Researcher: A glutamate on one helix of the target, the phosphohistidine phosphatase SixA from Agarivorans, is met by two loops of the starting nanobody. Here are the sequences, numbered sequentially rather than by an antibody scheme.

Target: MSRQLWLIRHAKSSWEDPSLSDKQRPLAERGHKAAQLMASHYASQFSQLELVHCSPALRAQQTCEYWLAQRSQYLKGSEVEVDLQITCESSLYTFRWADLLVHVQSLPKQISKVALVGHNPAFEDLVNYLTGEDLIKFPTASLAVIEAELDWQDWSEQSAYLSLFDTPKKLAAKL

Starting nanobody: EVQLVESGGGVVQPGGSLRLSCVASRIPSNSFFMAWYRQTPGNQRDWLATISRTGITIYADSVKGRFTVSRDNAKNTVYLQMNSLRPEDTALYYCRDWTNNYWGQGTLVTVSS

The two are predicted to dock like this:
């Protein structure tokens, strides 16, 4: 069975209110625009996902909500195609790629297309671990799609390939 | 069970405004999106607007710029502000908890001279 893992790094957060805890920091204006741009462009492909796990950090939730909103707009409110399960998972609030690997390996066997919304450097390091790529940067709001013909529990070093990597800057330059 | 109750419908003249409310008896912790739809007799329900738990909104092209969705989480309430109303906006308006697939019974809006 082919499996797809989407890694969506949260968009740029705001530092305007220093009284907020890290988990409470919202998106900056540029972050809102970048998240909307990425989500609108990939809405068709995103609409085929079965499961979305999101970090509880506000900036991750807001980023995730753009993807879900653009999916809803693409489907025109229809639920005829694929039901989507969405949860906030505390294990995604991490900067350690090994925590993410455990999370990926624990994904349900019957689910094949999954998105995680989370944080660097954990996301950047996980992509490089799973695919053998040497991504120097994984900017905010960026998307990586990783694929393998493996059960989730067998995902390991260089066991998967990077089928898509895109950033707000790259996407905006193509429009 | 969650119950959604729409209110604020009525009769208005073209160019007028109405604000619809949708009150939920409770909002489940996993309720991520609330949405507004409308329906005319003999037609499918048309999606109008969606609002996320954190306030991110999207609109159908047909109402963009005229309708505004908002929410008050403390009151378990979602609003649809409708401005510059036209006779074509006459319909039964529904709110929906999109994530959990709950629908309200609807509130009627009639736009006529």
């Amino acid at each position: 069975m082919s499996r797809q893992l989407w890694l969506i790094r949260h968009a740029k957060s705001s530092w305007e209110d220093p009284s907020l805890s890290d988990k409470q920091r919202p998106l900056a204006e540029r972050g809102h625009k970048a998240a909307q741009l990425m989500a609108s462009h990939y809405a068709s492909q995103f609409s085929q996902l079965e499961l979305v796990h999101c970090s509880p950090a506000l900036r991750a939730q807001q980023t995730c909500e753009y993807w879900l909103a653009q999916r809803s707009q693409y489907l025109k409110g229809s639920e005829v195609e694929v039901d989507l399960q969405i949860t906030c998972e505390s294990s995604l609030y991490t900067f350690r790629w090994a925590d993410l690997l455990v999370h990926v390996q624990s994904l349900p066997k019957q689910i094949s297309k999954v998105a995680l919304v989370g944080h660097n450097p954990a996301f950047e390091d996980l992509v490089n671990y799973l695919t053998g790529e040497d991504l120097i940067k994984f900017p905010t709001a960026s998307l990586a799609v990783i694929e393998a013909e493996l059960d989730w529990q067998d995902w390991s070093e260089q066991s998967a390939y990077l089928s898509l990597f895109d950033t707000p800057k790259k996407l905006a330059a193509k429009l | 069970e969650v119950q959604l109750v729409e209110s604020g419908g009525g009769v208005v003249q073209p160019g007028g405004s109405l604000r619809l409310s949708c009150v939920a008896s409770r909002i489940p912790s996993n309720s991520f999106f609330m949405a507004w739809y409308r329906q005319t007799p003999g037609n499918q329900r048309d999606w109008l607007a969606t609002i996320s738990r954190t306030g991110i909104t999207i609109y159908a092209d047909s109402v963009k710029g005229r309708f505004t969705v908002s929410r008050d989480n403390a009151k378990n309430t979602v609003y649809l502000q409708m401005n510059s109303l036209r006779p074509e906006d006459t319909a039964l308006y529904y709110c929906r908890d999109w994530t959990n697939n709950y629908w309200g019974q609807g509130t009627l809006v009639t736009v006529s001279s």

Modeller: That glutamate is the target's E65. The binder's F32 in CDR1 lies against it, while S52 and T54 in CDR2 hydrogen-bond to it. All structures and outcomes here are computed predictions, not measurements.

Researcher: The first candidate is F32->W + I56->V + I58->D. Binder F32 touches target E65, while in CDR2, I56 touches target Y66 and I58 meets A69 and Q73. What happens?

Modeller: It is predicted to weaken binding, so the starting design stays. The complex is too uncertain to read contacts from. Putting a charge beside the target's nonpolar A69 may be costly, but the substitutions cannot be judged separately.

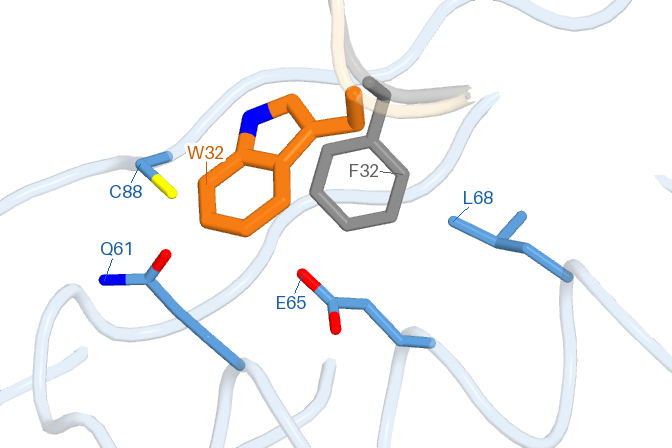
F32->W overlaid on the starting pose near target Q61, E65, L68 and C88, with the old side chain gray, the new one orange and target residues blue. Each close-up shows one of several predicted models, with close polar atoms joined by dashes; a bond that most other predictions lack is treated as absent in the text.

Researcher: What about Y59->P + R96->N? Y59 in CDR2 grazes target Q73, and R96 in CDR3 has no lasting partner.

Modeller: The pair is predicted to be harmful and is dropped. No reliable placement emerges. Proline lacks an amide hydrogen and restricts the backbone, so it might distort the end of CDR2.

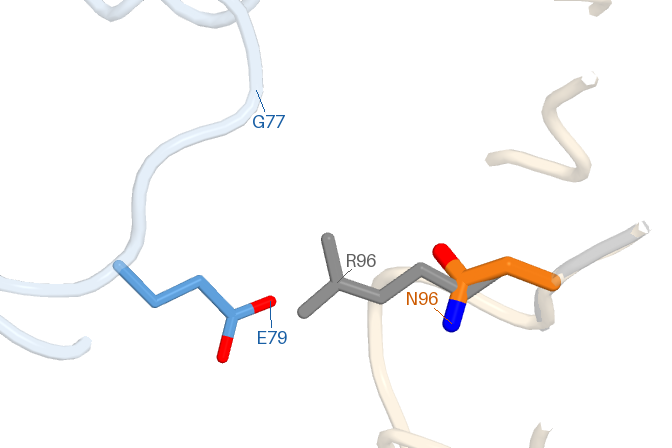
R96->N overlaid on the starting pose near target G77 and E79.

Researcher: And F33->L alone? That CDR1 phenylalanine rests on target L68.

Modeller: This is predicted to strengthen binding greatly, and it becomes the current lead. Leucine keeps target L68 and adds A69. Elsewhere, framework Y37 reaches target G77, and W98 in CDR3 reaches S72. A smaller, still hydrophobic side chain probably lets the binder settle closer to the helix.

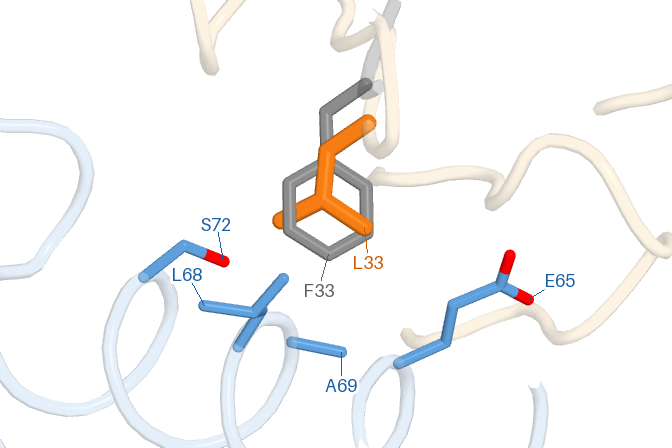
F33->L with target E65, L68, A69 and S72.

Researcher: Next is F32->V + W98->L. F32 now sits against target L68, I86 and C88, and W98 against R71 and S72.

Modeller: Binding is predicted to strengthen, so both carry forward. The pose shifts: V32 touches target E65, and L98 only brushes S72. Binder Y37 and W47 leave target G77, and T54 leaves Q62. These thinner contacts do not explain the gain.

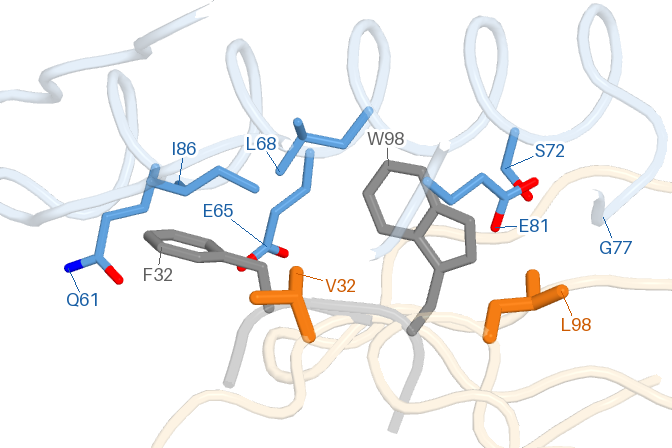
F32->V + W98->L with target E65, L68, S72, E81 and I86.

Researcher: How does P28->I + V32->W + T54->R fare? P28 in CDR1 has no persistent contact, V32 touches target E65, and T54 touches L58 and hydrogen-bonds to E65.

Modeller: The set is predicted to be helpful and becomes the current lead. The pose moves again, restoring the framework contacts with target G77. I28 stays uninvolved, but W32 nestles among target C54, Q61, C64, E65, L68, I86 and C88. Binder R54 adds a salt bridge to E65 and a hydrogen bond to Q61. A large ring in a mostly nonpolar pocket and a positive charge beside an acid could both contribute. Tryptophan at 32 evidently can fit, despite the first candidate.

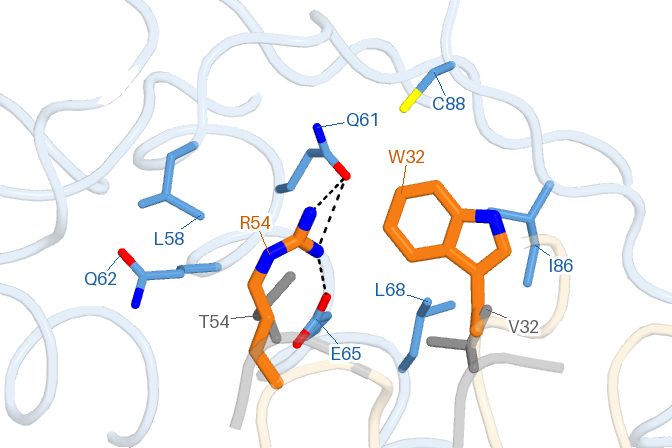
V32->W + T54->R with target L58, Q61, E65, L68, I86 and C88.

Researcher: Consider T50->D + N101->Y. T50 in CDR2 sits against target S72 and hydrogen-bonds to it, and N101 in CDR3 touches target V82.

Modeller: That is predicted to weaken binding sharply and is not kept. D50 retains the hydrogen bond without the packing. Y101 moves to target D83 and the L84 backbone, while binder L98 loses its contact with target E81. The bulky ring may pull CDR3 out of position.

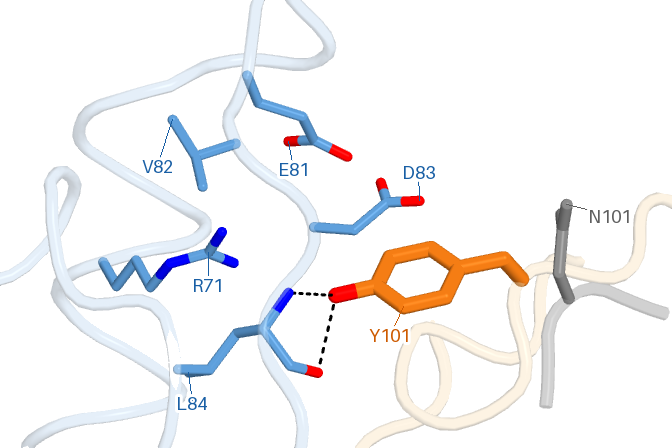
N101->Y with target E81, V82, D83 and L84.

Researcher: What of L33->Y + R53->D? L33 contacts target L68, and R53 in CDR2 hydrogen-bonds to target Q61.

Modeller: They are predicted to be very harmful, so the current lead stands. The binder's position becomes uncertain. Tyrosine may bring back the crowding suspected with phenylalanine, and aspartate puts a negative charge near target E65.

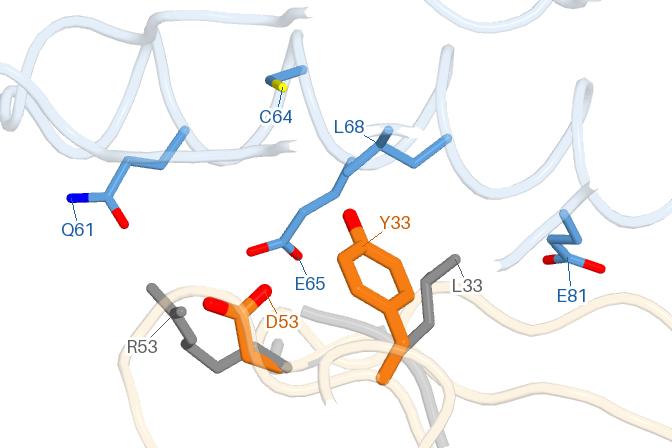
L33->Y + R53->D overlaid on the current lead's pose near target Q61, E65 and L68.

Researcher: And L33->M, at that same contact with target L68?

Modeller: It is predicted to be harmless but no real gain, so leucine stays. Methionine still meets target L68, with small rearrangements elsewhere. A flexible, nonaromatic hydrophobe of similar size seems to do the same job.

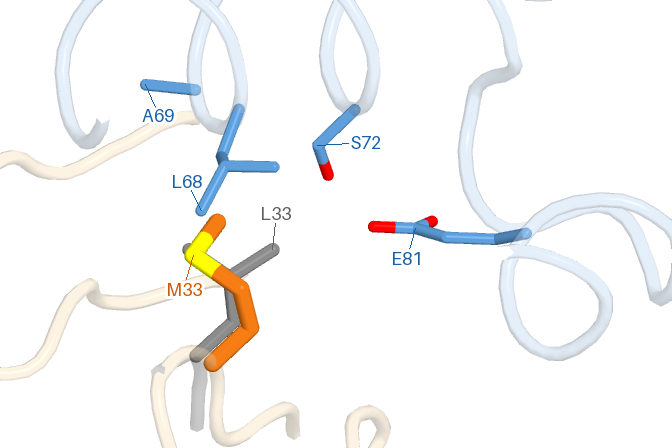
L33->M with target L68, A69 and S72.

Researcher: Take S52->A + R54->K + I56->R. S52 and R54 both bond to target E65, R54 also meets L58 and Q61, and I56 lies against E65 and Y66.

Modeller: A large weakening of binding is predicted, and none is adopted. There is no dependable complex to inspect. Alanine removes a hydroxyl, lysine offers fewer hydrogen-bonding options than arginine, and a charge replaces a hydrophobe at 56. Any of these could unsettle the grip around target E65.

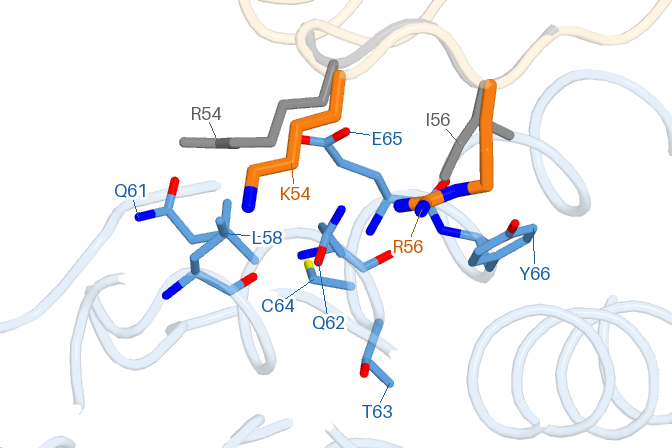
R54->K + I56->R overlaid on the current lead's pose near target L58, Q61, E65 and Y66.

Researcher: What about T50->S + N101->I, where the old residues meet target S72 and V82 respectively?

Modeller: This is predicted to be harmful and is set aside. Serine keeps the hydrogen bond to target S72 but loses the packing, plausibly for want of threonine's methyl group. I101 finds no stable partner, and binder L98 lets go of target E81.

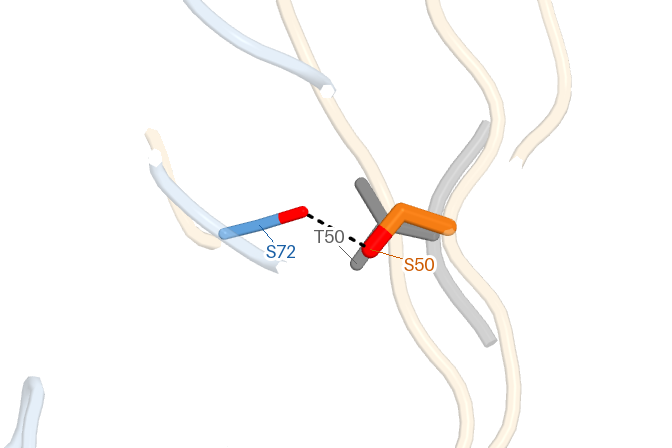
T50->S with target S72.

Researcher: And L98->A + N101->V? These CDR3 residues currently touch target E81 and V82.

Modeller: The pair is predicted to weaken binding substantially, leaving the current lead unchanged. Neither new residue holds a contact, and even binder R54 loses its salt bridge to target E65. Alanine is probably too short, and loosening CDR3 may disturb the wider interface.

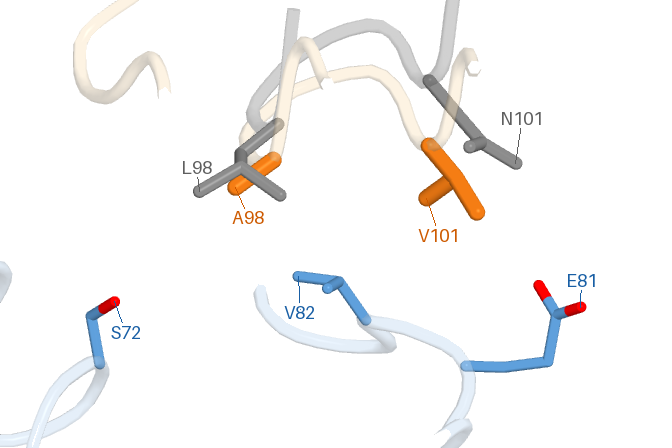
L98->A + N101->V with target S72, E81 and V82.

Researcher: Next comes I58->A + N101->D. Binder I58 touches target Q73, and N101 touches V82.

Modeller: Together they are predicted to strengthen binding, and this is now the current lead. Both contacts persist. The backbone of binder Y59 gains a hydrogen bond to target Q73, although Y37 loses one to G77. Alanine may let CDR2 approach more closely, while aspartate preserves asparagine's shape, but neither can be credited alone.

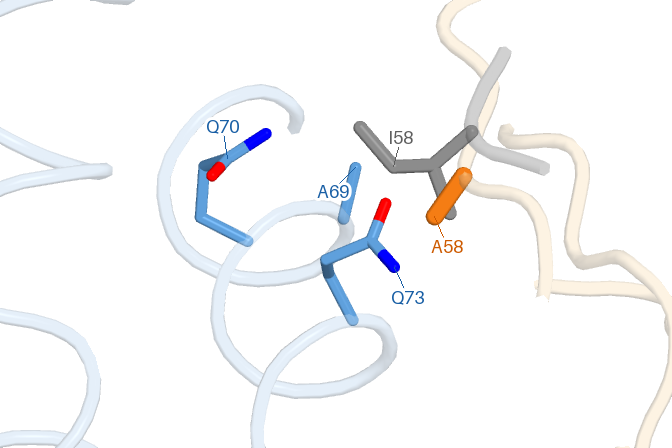
I58->A with target A69, Q70 and Q73.

Researcher: How about Y59->Q + L98->R? Y59 bonds to target Q73 through its backbone, and L98 rests on target E81.

Modeller: It is predicted to be strongly harmful and is not retained. Yet Q59 keeps the backbone bond, and R98 forms a salt bridge with target E81 and hydrogen bonds to the G77 and S78 backbone. The contacts do not account for the loss, so extra polar bonds are no guarantee.

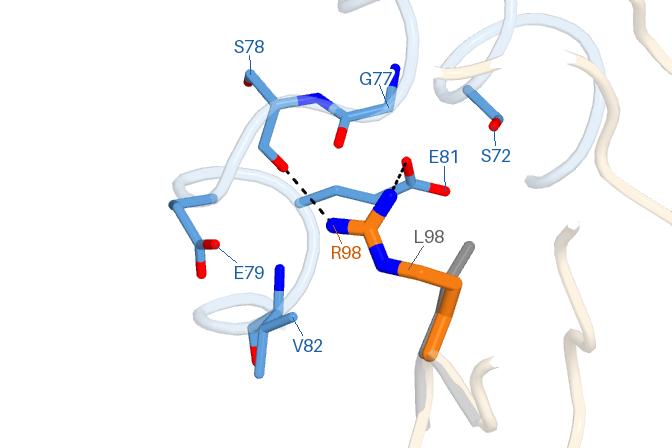
L98->R with target G77, S78, E79 and E81.

Researcher: What does L98->Y do alone, replacing the leucine against target E81?

Modeller: It is predicted to weaken binding greatly, so leucine remains. The binder can no longer be placed with confidence. A rigid aromatic ring probably fits poorly here, which is consistent with the earlier gain from the candidate that removed W98.

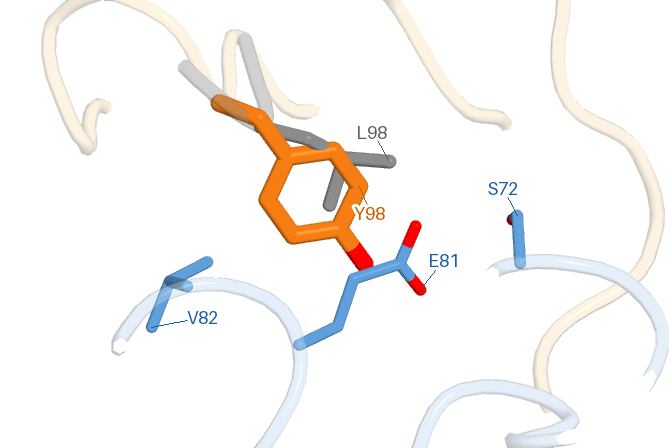
L98->Y overlaid on the current lead's pose near target S72, E81 and V82.

Researcher: Then T50->V + R54->I + L98->V. T50 bonds to target S72, R54 to Q61 and E65, and L98 touches E81.

Modeller: The combination is predicted to be very harmful and is discarded. V50 still touches target S72 but cannot hydrogen-bond through its side chain. I54 keeps the backbone bond to E65 but loses the salt bridge and the Q61 bond. V98 stays on E81, though binder R96 loses a salt bridge to target E79. Stripping out these polar links is the likely cost.

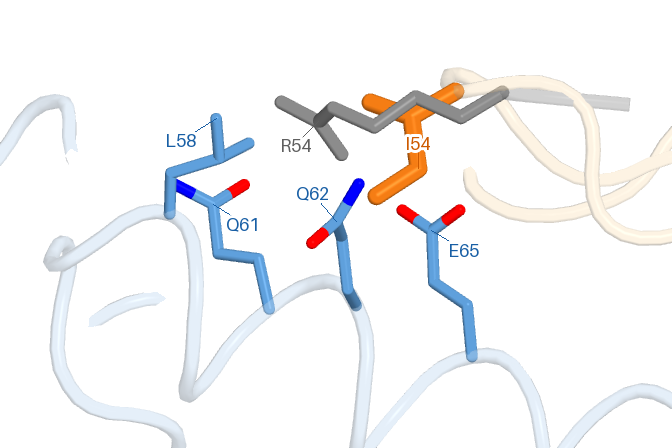
R54->I with target L58, Q61, Q62 and E65.

Researcher: And L33->D + R53->T, at the contacts with target L68 and Q61?

Modeller: Binding is predicted to weaken severely, and the current lead holds. No trustworthy arrangement appears. Burying aspartate against the target's leucine should be costly, and threonine may be too short to reach Q61.

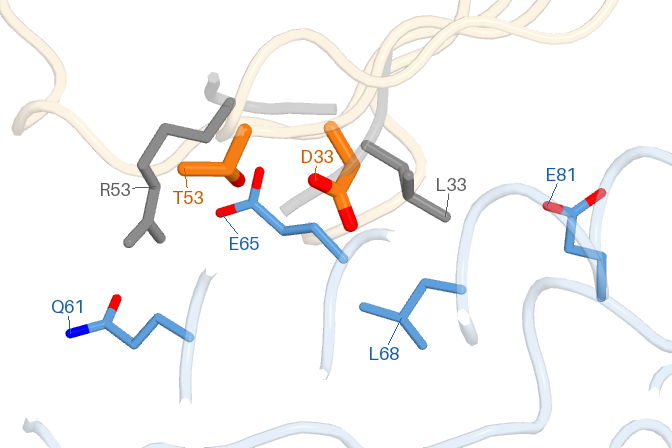
L33->D + R53->T overlaid on the current lead's pose near target Q61, E65 and L68.

Researcher: What about R53->Y + D101->Y? R53 hydrogen-bonds to target Q61, and D101 touches V82.

Modeller: This is predicted to be markedly harmful and is not carried forward. Y53 loses the Q61 bond and only skims target E65. Y101 again moves to target D83 and L84, while binder R96 and L98 lose E79 and E81. That repetition suggests tyrosine displaces CDR3, though it always comes with another substitution.

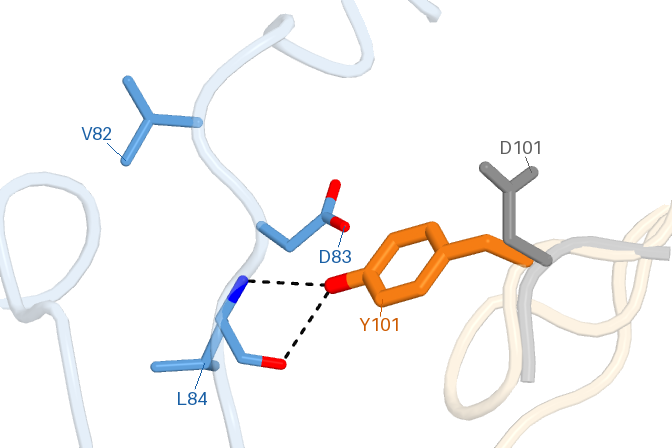
D101->Y with target V82, D83 and L84.

Researcher: Which design is best overall?

Modeller: The one completed by I58->A + N101->D. Relative to the start, it carries P28->I + F32->W + F33->L + T54->R + I58->A + W98->L + N101->D. It is predicted to bind far more strongly, with a confidently modelled interface.

Final nanobody: EVQLVESGGGVVQPGGSLRLSCVASRIISNSWLMAWYRQTPGNQRDWLATISRRGITAYADSVKGRFTVSRDNAKNTVYLQMNSLRPEDTALYYCRDLTNDYWGQGTLVTVSS

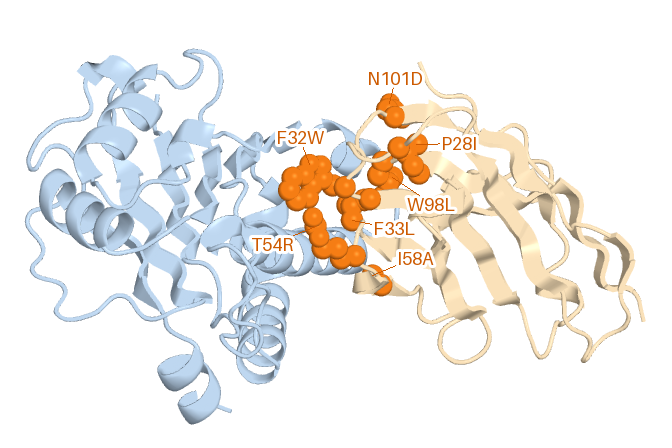
The whole final complex, with the target pale blue, the binder pale orange and side chains that differ from the start as orange spheres.

Researcher: So what does this target want from a binder?

Modeller: The predictions favor tryptophan at binder position 32, filling the pocket by target L68, I86 and C88, with leucine or methionine at 33 against L68. Around target E65 and Q61, they favor hydrogen-bond donors and positive charge, supplied by binder S52, R53 and R54, with hydrophobic I56 alongside. Threonine at 50 both touches and bonds to target S72, and a small residue at 58 suits the approach to Q73. In CDR3, they favor R96 opposite target E79, leucine at 98 against E81, and aspartate or asparagine at 101 beside V82.

They disfavor aromatics at binder 33 and 98, a charge at 33, hydrophobic or bulky residues at 101, and losing the polar groups at 50 and 52 through 54. The evidence is clearest for 33 and 98, where single substitutions isolate the effect, and the rest is inferred from combinations.